# Side-chain swaps in a nanobody against a DUF4286 protein

The target is a DUF4286 domain-containing protein from Xanthomonadaceae.

Target sequence: MSAHCAGGVVYEVTLDLDGAIADEYLQWLRAHIAEICALPGFLGADLHETLEPSAPDGRIGLCVQYRLRDRAALEDYLREHAPRLRADGMARFGGRFNASRRVLRTLPR

Starting nanobody, numbered sequentially along its chain: QLQLVESGGGLVQAGGSMRLSCAASRNVDIVSTGWHRQAPGKQRELVAKIMLTGTFYADSVKGRFTISRDNTKNTVYLQMNSLKVEDTAVYYCAALDLSTGEYYWGQGTQVTVSS

Here is the predicted structure of the unmutated complex.
């Protein structure tokens, strides 16, 4: 068990997309994730397609799990960077996606 | 480099059916494959898309077109039923390789629906 895993935080963003913009969104999201992961306190991210529950017809589900060093790093991100980064996604794709978020603490193995 | 090869186009009477195929030239991590079409004088439009479980259909084709995948053949199909003259277009297969961010297009196959 590494120190980065113990006490680490996962910031999970669950996304529900209009299928018509999914490819453009995915290309943007790949770059967006890379920008976020370059910020202080981020250890990496994983991007997933949501398999269950299945997305409704015409929608596509994704999930990004960002790993952060600790809760303080996430709080710094939410204060200093998140408003701008969320505004960028909203300006490009507003009305065509929904996002929900949760914060998890990684338990020791 | 990923190559996409469409097949199955041609001439069909209105009310008829046709199946298009899109075969990928290699085994790559394609996360999304779709069919687009471009009718004369119009912009290219997305017709249908398939990811692992999610699908999308344009309103103009819902209930008539079905997209599907055969993973053993690296091939995506577009089954087109109840064809209309308005479905006449060049149909292009397109795929997104998310690991590289590259989006690939086939060369297109003509579908002509006659009355």
């Amino acid at each position: 068990m590494s120190a980065h895993c113990a006490g680490g935080v996962v910031y999970e963003v669950t996304l529900d997309l209009d299928g018509a913009i999914a490819d453009e969104y995915l290309q943007w999201l790949r770059a967006h994730i890379a920008e976020i992961c370059a910020l202080p306190g981020f250890l990496g991210a994983d991007l997933h397609e949501t398999l269950e529950p299945s997305a409704p017809d015409g929608r596509i589900g994704l999930c990004v799990q960002y790993r952060l060093r600790d809760r303080a790093a996430l709080e710094d991100y939410l204060r200093e960077h998140a408003p701008r980064l969320r505004a960028d996604g909203m300006a490009r794709f507003g009305g065509r996606f929904n996002a929900s978020r949760r914060v998890l603490r990684t338990l020791p193995r | 480099q990923l190559q996409l090869v469409e097949s199955g186009g041609g001439l069909v009477q209105a009310g008829g059916s046709m199946r298009l195929s899109c075969a990928a030239s290699r085994n790559v991590d394609i996360v999304s494959t779709g069919w687009h079409r471009q009718a004369p004088g119009k912009q290219r439009e997305l017709v249908a898309k398939i990811m692992l479980t999610g699908t999308f259909y344009a309103d103009s084709v819902k209930g008539r077109f079905t997209i599907s995948r055969d993973n053993t053949k690296n091939t995506v199909y577009l089954q087109m039923n109840s064809l209309k003259v308005e479905d006449t277009a060049v149909y292009y297969c397109a795929a997104l390789d998310l690991s590289t961010g590259e989006y690939y297009w086939g060369q297109g196959t003509q579908v002509t629906v006659s009355s």

Every structure and binding outcome here is a computed prediction, with nothing measured.

## Step 1: Thr55 to Leu, Phe56 to His

Problem: What follows from swapping Thr55 to Leu and Phe56 to His in the nanobody's CDR2?

Solution: Predicted binding is weaker, so the start remains the working design. His56 still rests against target Gly19 and Ala20, but Leu55 loses threonine's backbone hydrogen bond with target Gly58, and binder Leu52 leaves target Leu51. The loop may sit less snugly, though neither swap can be blamed alone.

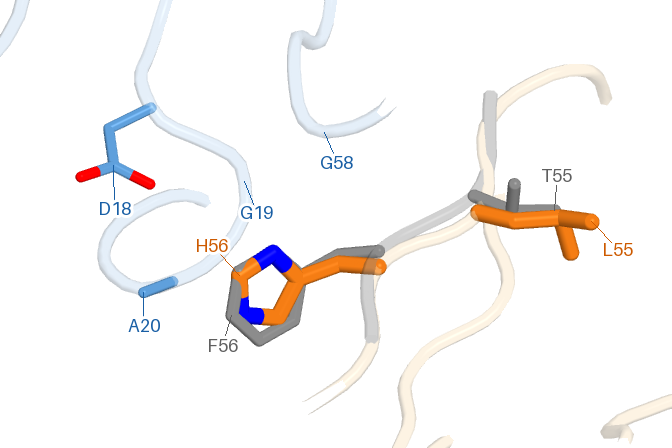
Thr55 to Leu and Phe56 to His near target Gly19, Ala20 and Gly58, with old side chains gray, new ones orange and target residues blue. Only one of the repeated predictions is pictured each time, with dashes for its possible hydrogen bonds; the discussion ignores those that don't recur across predictions.

## Step 2: Leu52 to His

Problem: How does Leu52 to His in CDR2 fare?

Solution: It brings a large predicted loss and is dropped. Leu52 lies against target Leu51 and hydrogen-bonds through its backbone to target Glu49. Polar histidine may suit that greasy neighbor poorly, but the variant cannot be placed reliably.

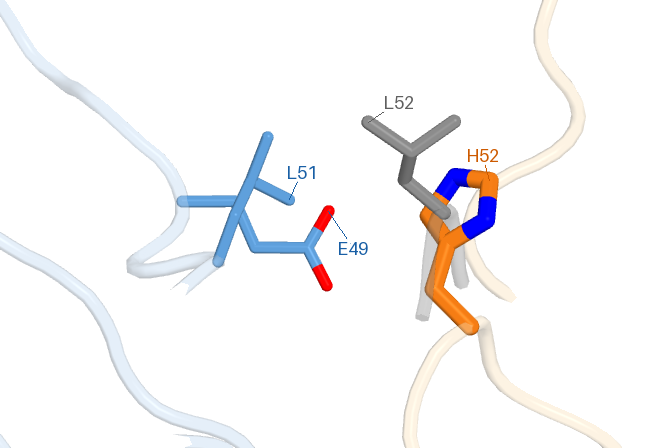
Leu52 to His beside target Glu49 and Leu51.

## Step 3: Leu98 to Tyr

Problem: What does Leu98 to Tyr do in CDR3?

Solution: It is predicted to improve binding and enters the working design. Tyrosine keeps leucine's contacts with Leu26 and Arg30 on the target helix and also reaches Leu47 on a target strand. Binder Thr100 gains a backbone hydrogen bond to Arg30. The larger ring plausibly covers more hydrophobic surface.

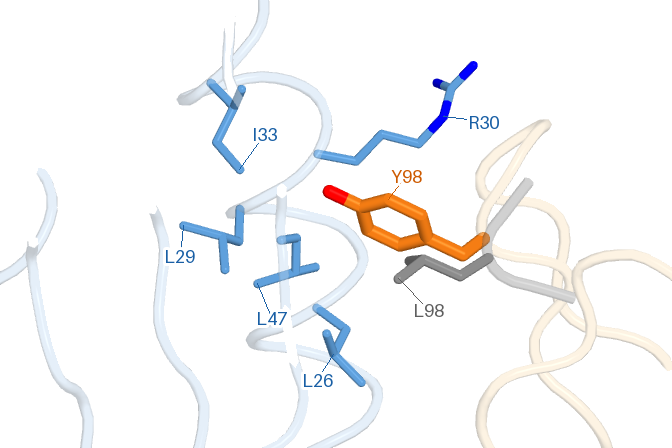
Leu98 to Tyr among target Leu26, Arg30 and Leu47.

## Step 4: Leu52 to Pro

Problem: With Tyr98 in place, what comes of Leu52 to Pro?

Solution: Predicted binding is far weaker, and leucine stays. No dependable complex emerges. Proline lacks a backbone NH and restricts the loop's shape, which could disrupt this position's bond to target Glu49.

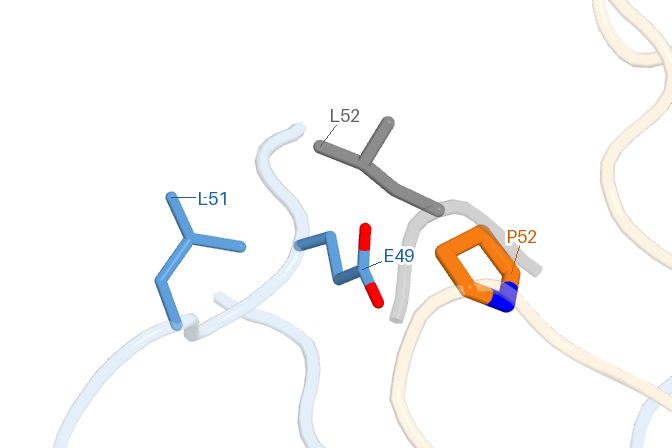
Leu52 to Pro near target Glu49 and Leu51.

## Step 5: Met51 to Tyr, Tyr98 to Leu

Problem: What if Met51 to Tyr in CDR2 accompanies Tyr98 to Leu in CDR3?

Solution: The pair gives a predicted loss and is discarded. Tyr51 trades methionine's contacts with target Leu26 and Glu49 for contact with Ala22 and a hydrogen bond to Asp23. Leu98 no longer reaches target Leu47, and binder Gly54 and Thr100 lose backbone bonds to target Glu49 and Arg30, respectively. Either swap could be responsible.

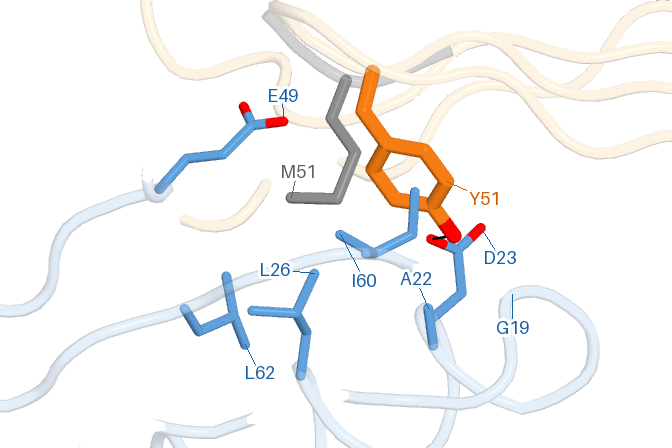
Met51 to Tyr among target Ala22, Asp23, Leu26 and Ile60.

## Step 6: Ser99 to Asp, Tyr103 to Ala

Problem: How does the design respond to Ser99 to Asp with Tyr103 to Ala, both in CDR3?

Solution: They are predicted to impair binding severely, and neither is kept. The variant's placement is uncertain. Ser99 had bonded to target Arg30 through its backbone, while Tyr103 both touched and hydrogen-bonded to target Asp23. Alanine cannot replace that phenol, and aspartate may disturb the loop.

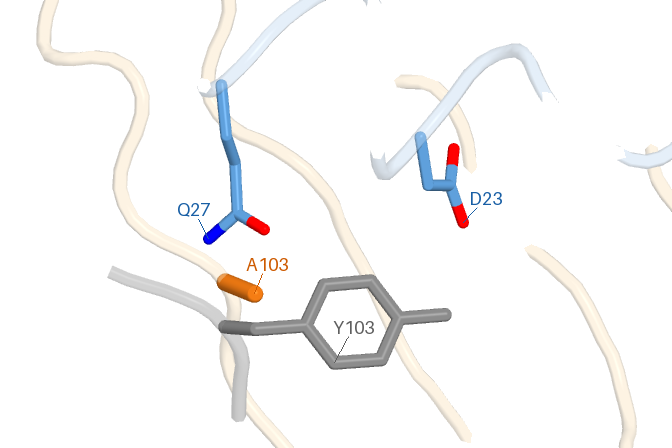
Tyr103 to Ala near target Asp23 and Gln27.

## Step 7: Met51 to Tyr, Thr53 to Ser

Problem: What happens when Met51 to Tyr comes with Thr53 to Ser in CDR2?

Solution: Predicted binding is stronger, and both join the working design. Tyr51 keeps methionine's contact with target Ile60, meets Ala22, and hydrogen-bonds to the side chain and backbone of Asp23. Ser53 shifts its packing from target Leu51 to Glu49, adding a side-chain hydrogen bond to the existing backbone one. Hydroxyl donors appear to suit these two carboxylates, although the credit belongs to the pair.

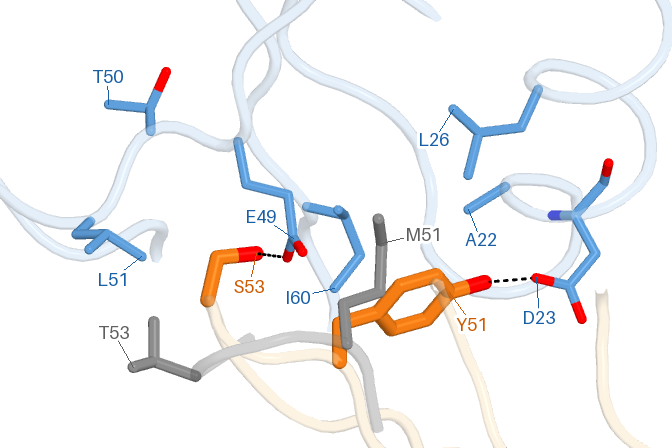
Met51 to Tyr and Thr53 to Ser with target Asp23, Glu49 and Ile60.

## Step 8: Phe56 to Tyr, Gly101 to Ala

Problem: What is the effect of Phe56 to Tyr in CDR2 plus Gly101 to Ala in CDR3?

Solution: Predicted binding is essentially unchanged, so the working design stands. Either ring covers target Gly19 and Ala20, and alanine adds packing against target Gln27. Binder Lys49 gains a bond to the Gly19 backbone, while Thr100 loses its bond to target Arg30. These shifts may cancel.

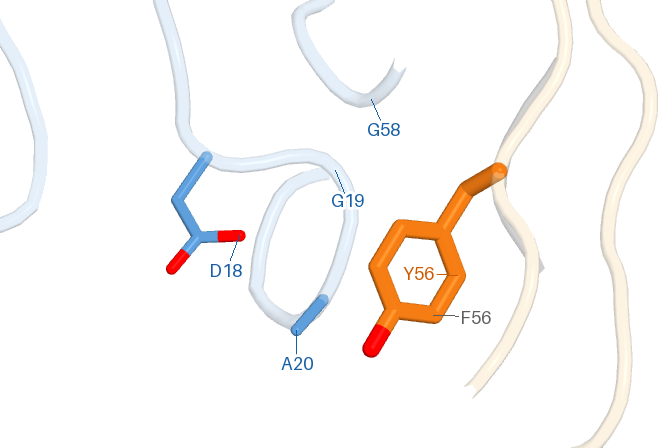
Phe56 to Tyr beside target Gly19 and Ala20.

## Step 9: Leu52 to Pro

Problem: Now flanked by Tyr51 and Ser53, how does Leu52 to Pro fare?

Solution: The result is a predicted loss, and the swap is set aside. Proline touches target Glu49 but gives up leucine's backbone bond to it and the contact with target Leu51. Apparently nothing makes up for them here.

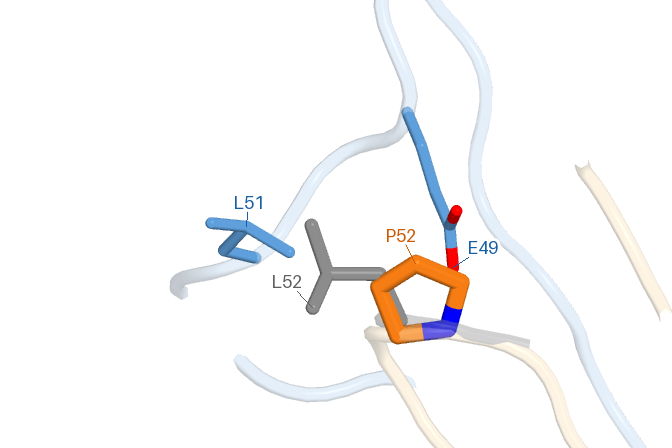
Leu52 to Pro with target Glu49 and Leu51.

## Step 10: Gly54 to Ser

Problem: What does Gly54 to Ser do in CDR2?

Solution: Predicted binding is much weaker, so glycine stays. Neither residue makes much contact with the target, but the neighbors change: Tyr51 loses a hydrogen bond to target Asp23, and Leu52 loses its backbone bond to target Glu49. Glycine allows unusual backbone angles, which this version of the loop may need.

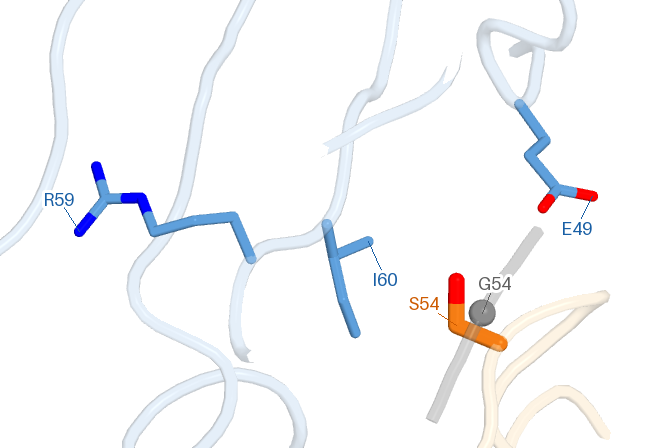
Gly54 to Ser near target Glu49, Arg59 and Ile60.

## Step 11: Tyr51 to Leu

Problem: How does Tyr51 to Leu compare with the working design?

Solution: It is predicted to impair binding and is not kept. Leucine lies against target Glu49 and Ile60 but cannot form tyrosine's hydrogen bonds to Asp23. Contacts gained nearby, including binder Phe56 with target Gly58, seem insufficient to compensate.

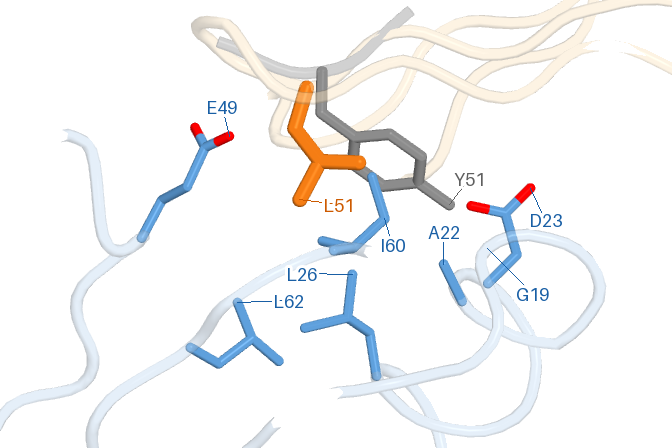
Tyr51 to Leu among target Asp23, Glu49 and Ile60.

## Step 12: Tyr98 to Leu

Problem: What comes of Tyr98 to Leu on its own?

Solution: Predicted binding holds about level, and Tyr98 remains. Leucine keeps contact with target Leu26 and the backbone bond to Arg30, but loses the packing against Arg30 and Leu47. Set beside step 3, this suggests that tyrosine's advantage depends on the rest of the binder. The contacts do not explain why.

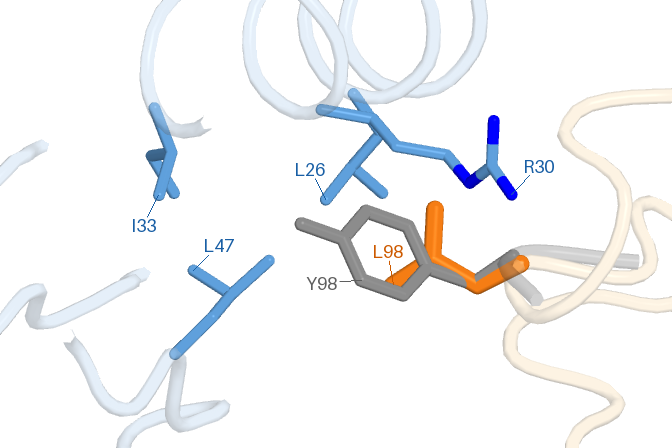
Tyr98 to Leu near target Leu26, Arg30 and Leu47.

## Step 13: Leu52 to Pro, Gly54 to Ser

Problem: What happens when Leu52 to Pro and Gly54 to Ser are made together?

Solution: They give a predicted gain, and both are carried forward. Pro52 only grazes target Glu49 and Ser53 loses its side-chain bond there, but Ser54 now bonds to Glu49 through both backbone and side chain. In the framework, Leu46 meets target Ala20 and Lys62 forms a salt bridge with target Asp57.

Each swap alone is a predicted loss on this same design. Proline may reshape the loop so that serine can take over the hold on Glu49.

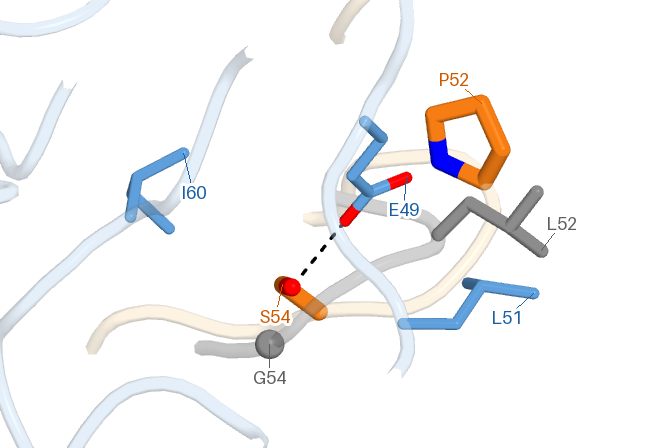
Leu52 to Pro and Gly54 to Ser with target Glu49, Leu51 and Ile60.

## Step 14: Tyr98 to Asp, Ser99 to Arg

Problem: What do Tyr98 to Asp and Ser99 to Arg do in CDR3?

Solution: The predicted loss is large, and both are dropped. Without a trustworthy complex, the reasons are tentative. Aspartate would put a charge where tyrosine covered target Leu26 and Leu47, and arginine might repel target Arg30, the partner of Ser99.

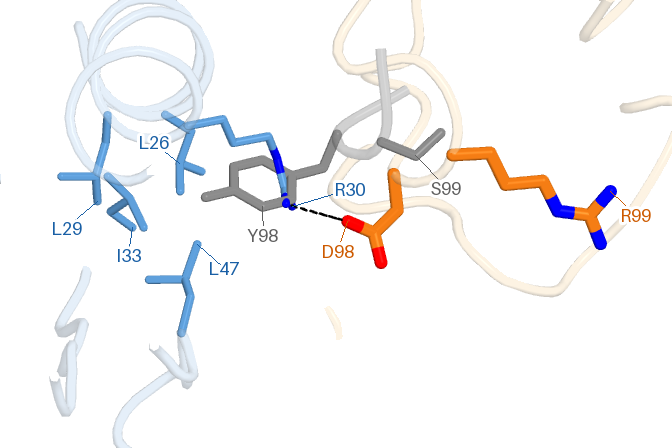
Tyr98 to Asp and Ser99 to Arg near target Leu26, Arg30 and Leu47.

## Step 15: Tyr51 to Phe, Gly101 to Ala

Problem: How does Tyr51 to Phe fare alongside Gly101 to Ala?

Solution: Predicted binding is weaker, leaving the working design as it was. Phe51 nestles against target Ala22, Leu26 and Ile60 but has no hydroxyl for Asp23. As in step 8, Ala101 touches target Gln27 and binder Thr100 loses its bond to target Arg30. Step 11 makes the missing hydroxyl a plausible cause, though it is not isolated here.

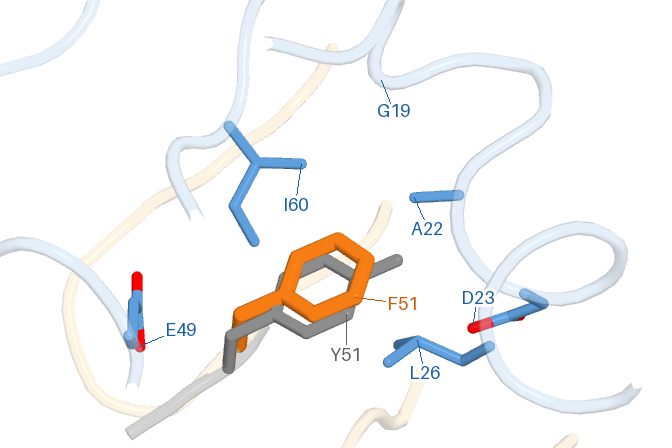
Tyr51 to Phe among target Ala22, Asp23, Leu26 and Ile60.

## Step 16: Leu96 to Val, Ser99 to Asp

Problem: What follows from Leu96 to Val with Ser99 to Asp in CDR3?

Solution: Predicted binding is far weaker, and neither swap stays. The variant has no reliable placement. Leu96 spans target Asp23, Leu26 and Gln27, which the shorter valine may not reach. Asp99 features in a second large predicted loss despite the positive target Arg30 nearby, but again it is not tested alone.

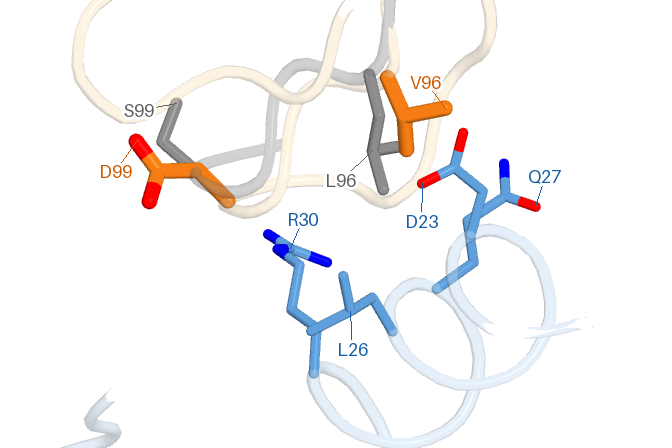
Leu96 to Val and Ser99 to Asp, overlaid on the earlier design's pose, with target Asp23, Leu26, Gln27 and Arg30.

## Step 17: Ser32 to Lys, Tyr51 to His

Problem: What if Ser32 to Lys in CDR1 joins Tyr51 to His in CDR2?

Solution: The pair is predicted to impair binding greatly and is discarded. No credible arrangement emerges. Both original residues hydrogen-bond to target Asp23. Lysine may be too long for serine's place despite its complementary charge, and histidine too short for tyrosine's.

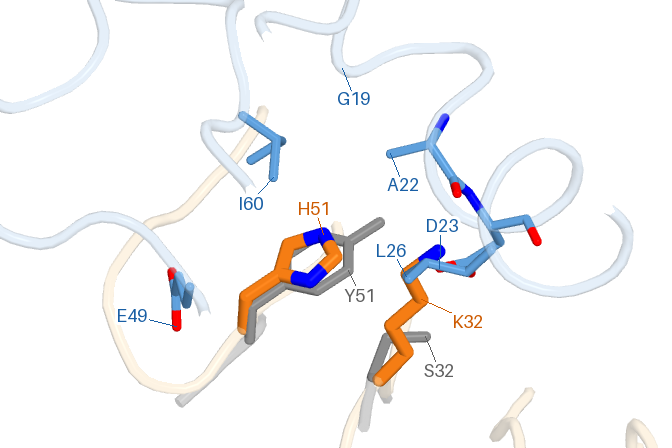
Ser32 to Lys and Tyr51 to His, overlaid on the earlier design's pose, near target Asp23 and Ile60.

## Step 18: Ser32 to Arg, Tyr98 to Val

Problem: What is the effect of Ser32 to Arg plus Tyr98 to Val?

Solution: A large predicted loss rules the pair out, and its contacts cannot be read reliably. Arginine may crowd the site where serine meets target Asp23, while valine probably covers less of target Leu26, Arg30 and Leu47.

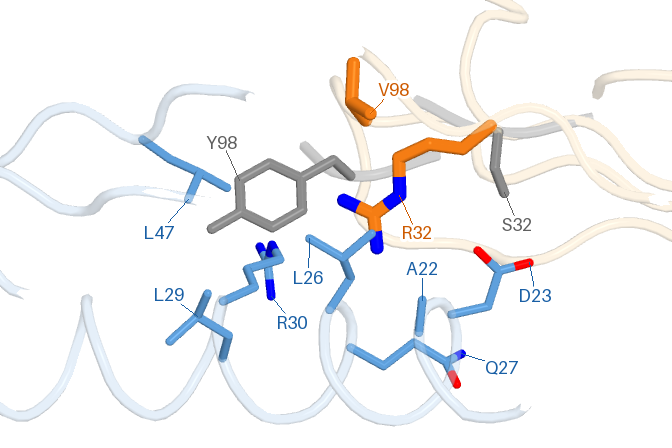
Ser32 to Arg and Tyr98 to Val, overlaid on the earlier design's pose, with target Asp23, Leu26, Arg30 and Leu47.

## The resulting design

The best design is the one from step 13, with far stronger predicted binding than the start and a confidently modelled interface. It carries Met51 to Tyr, Leu52 to Pro, Thr53 to Ser, Gly54 to Ser and Leu98 to Tyr.

Final sequence: QLQLVESGGGLVQAGGSMRLSCAASRNVDIVSTGWHRQAPGKQRELVAKIYPSSTFYADSVKGRFTISRDNTKNTVYLQMNSLKVEDTAVYYCAALDYSTGEYYWGQGTQVTVSS

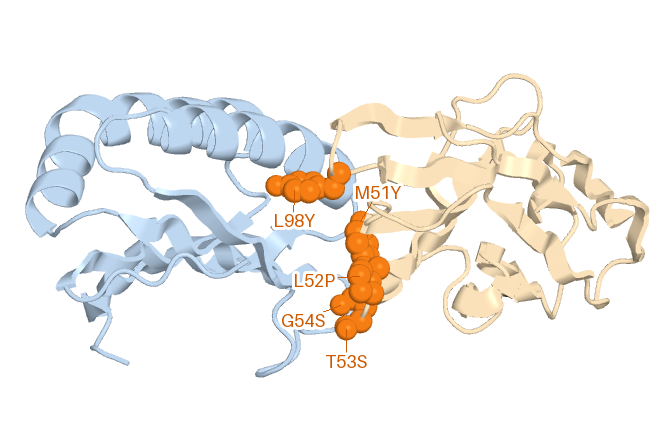
The whole final complex, with the target pale blue, the binder pale orange and side chains that differ from the start as orange spheres.

## What this target wants

The predictions favor surrounding target Asp23 with hydroxyls from binder Ser32, Tyr51 and Tyr103, plus the charge of Lys49. At target Glu49 they favor the small donors Ser53 and Ser54, provided Ser54 comes with Pro52.

Along the target helix, they favor hydrophobic bulk at binder Leu96 and position 98, where tyrosine matches or beats leucine, while the CDR3 backbone bonds to target Gln27 and Arg30. An aromatic ring at binder position 56 covers target Gly19 and Ala20, and binder Lys62 pairs with target Asp57.

The predictions disfavor Leu51 or His52 in the binder, and Pro52 or Ser54 alone. On the weaker evidence of paired swaps, they also argue against long positive side chains at 32, charges at 98 or 99, and smaller residues at 96 or 103.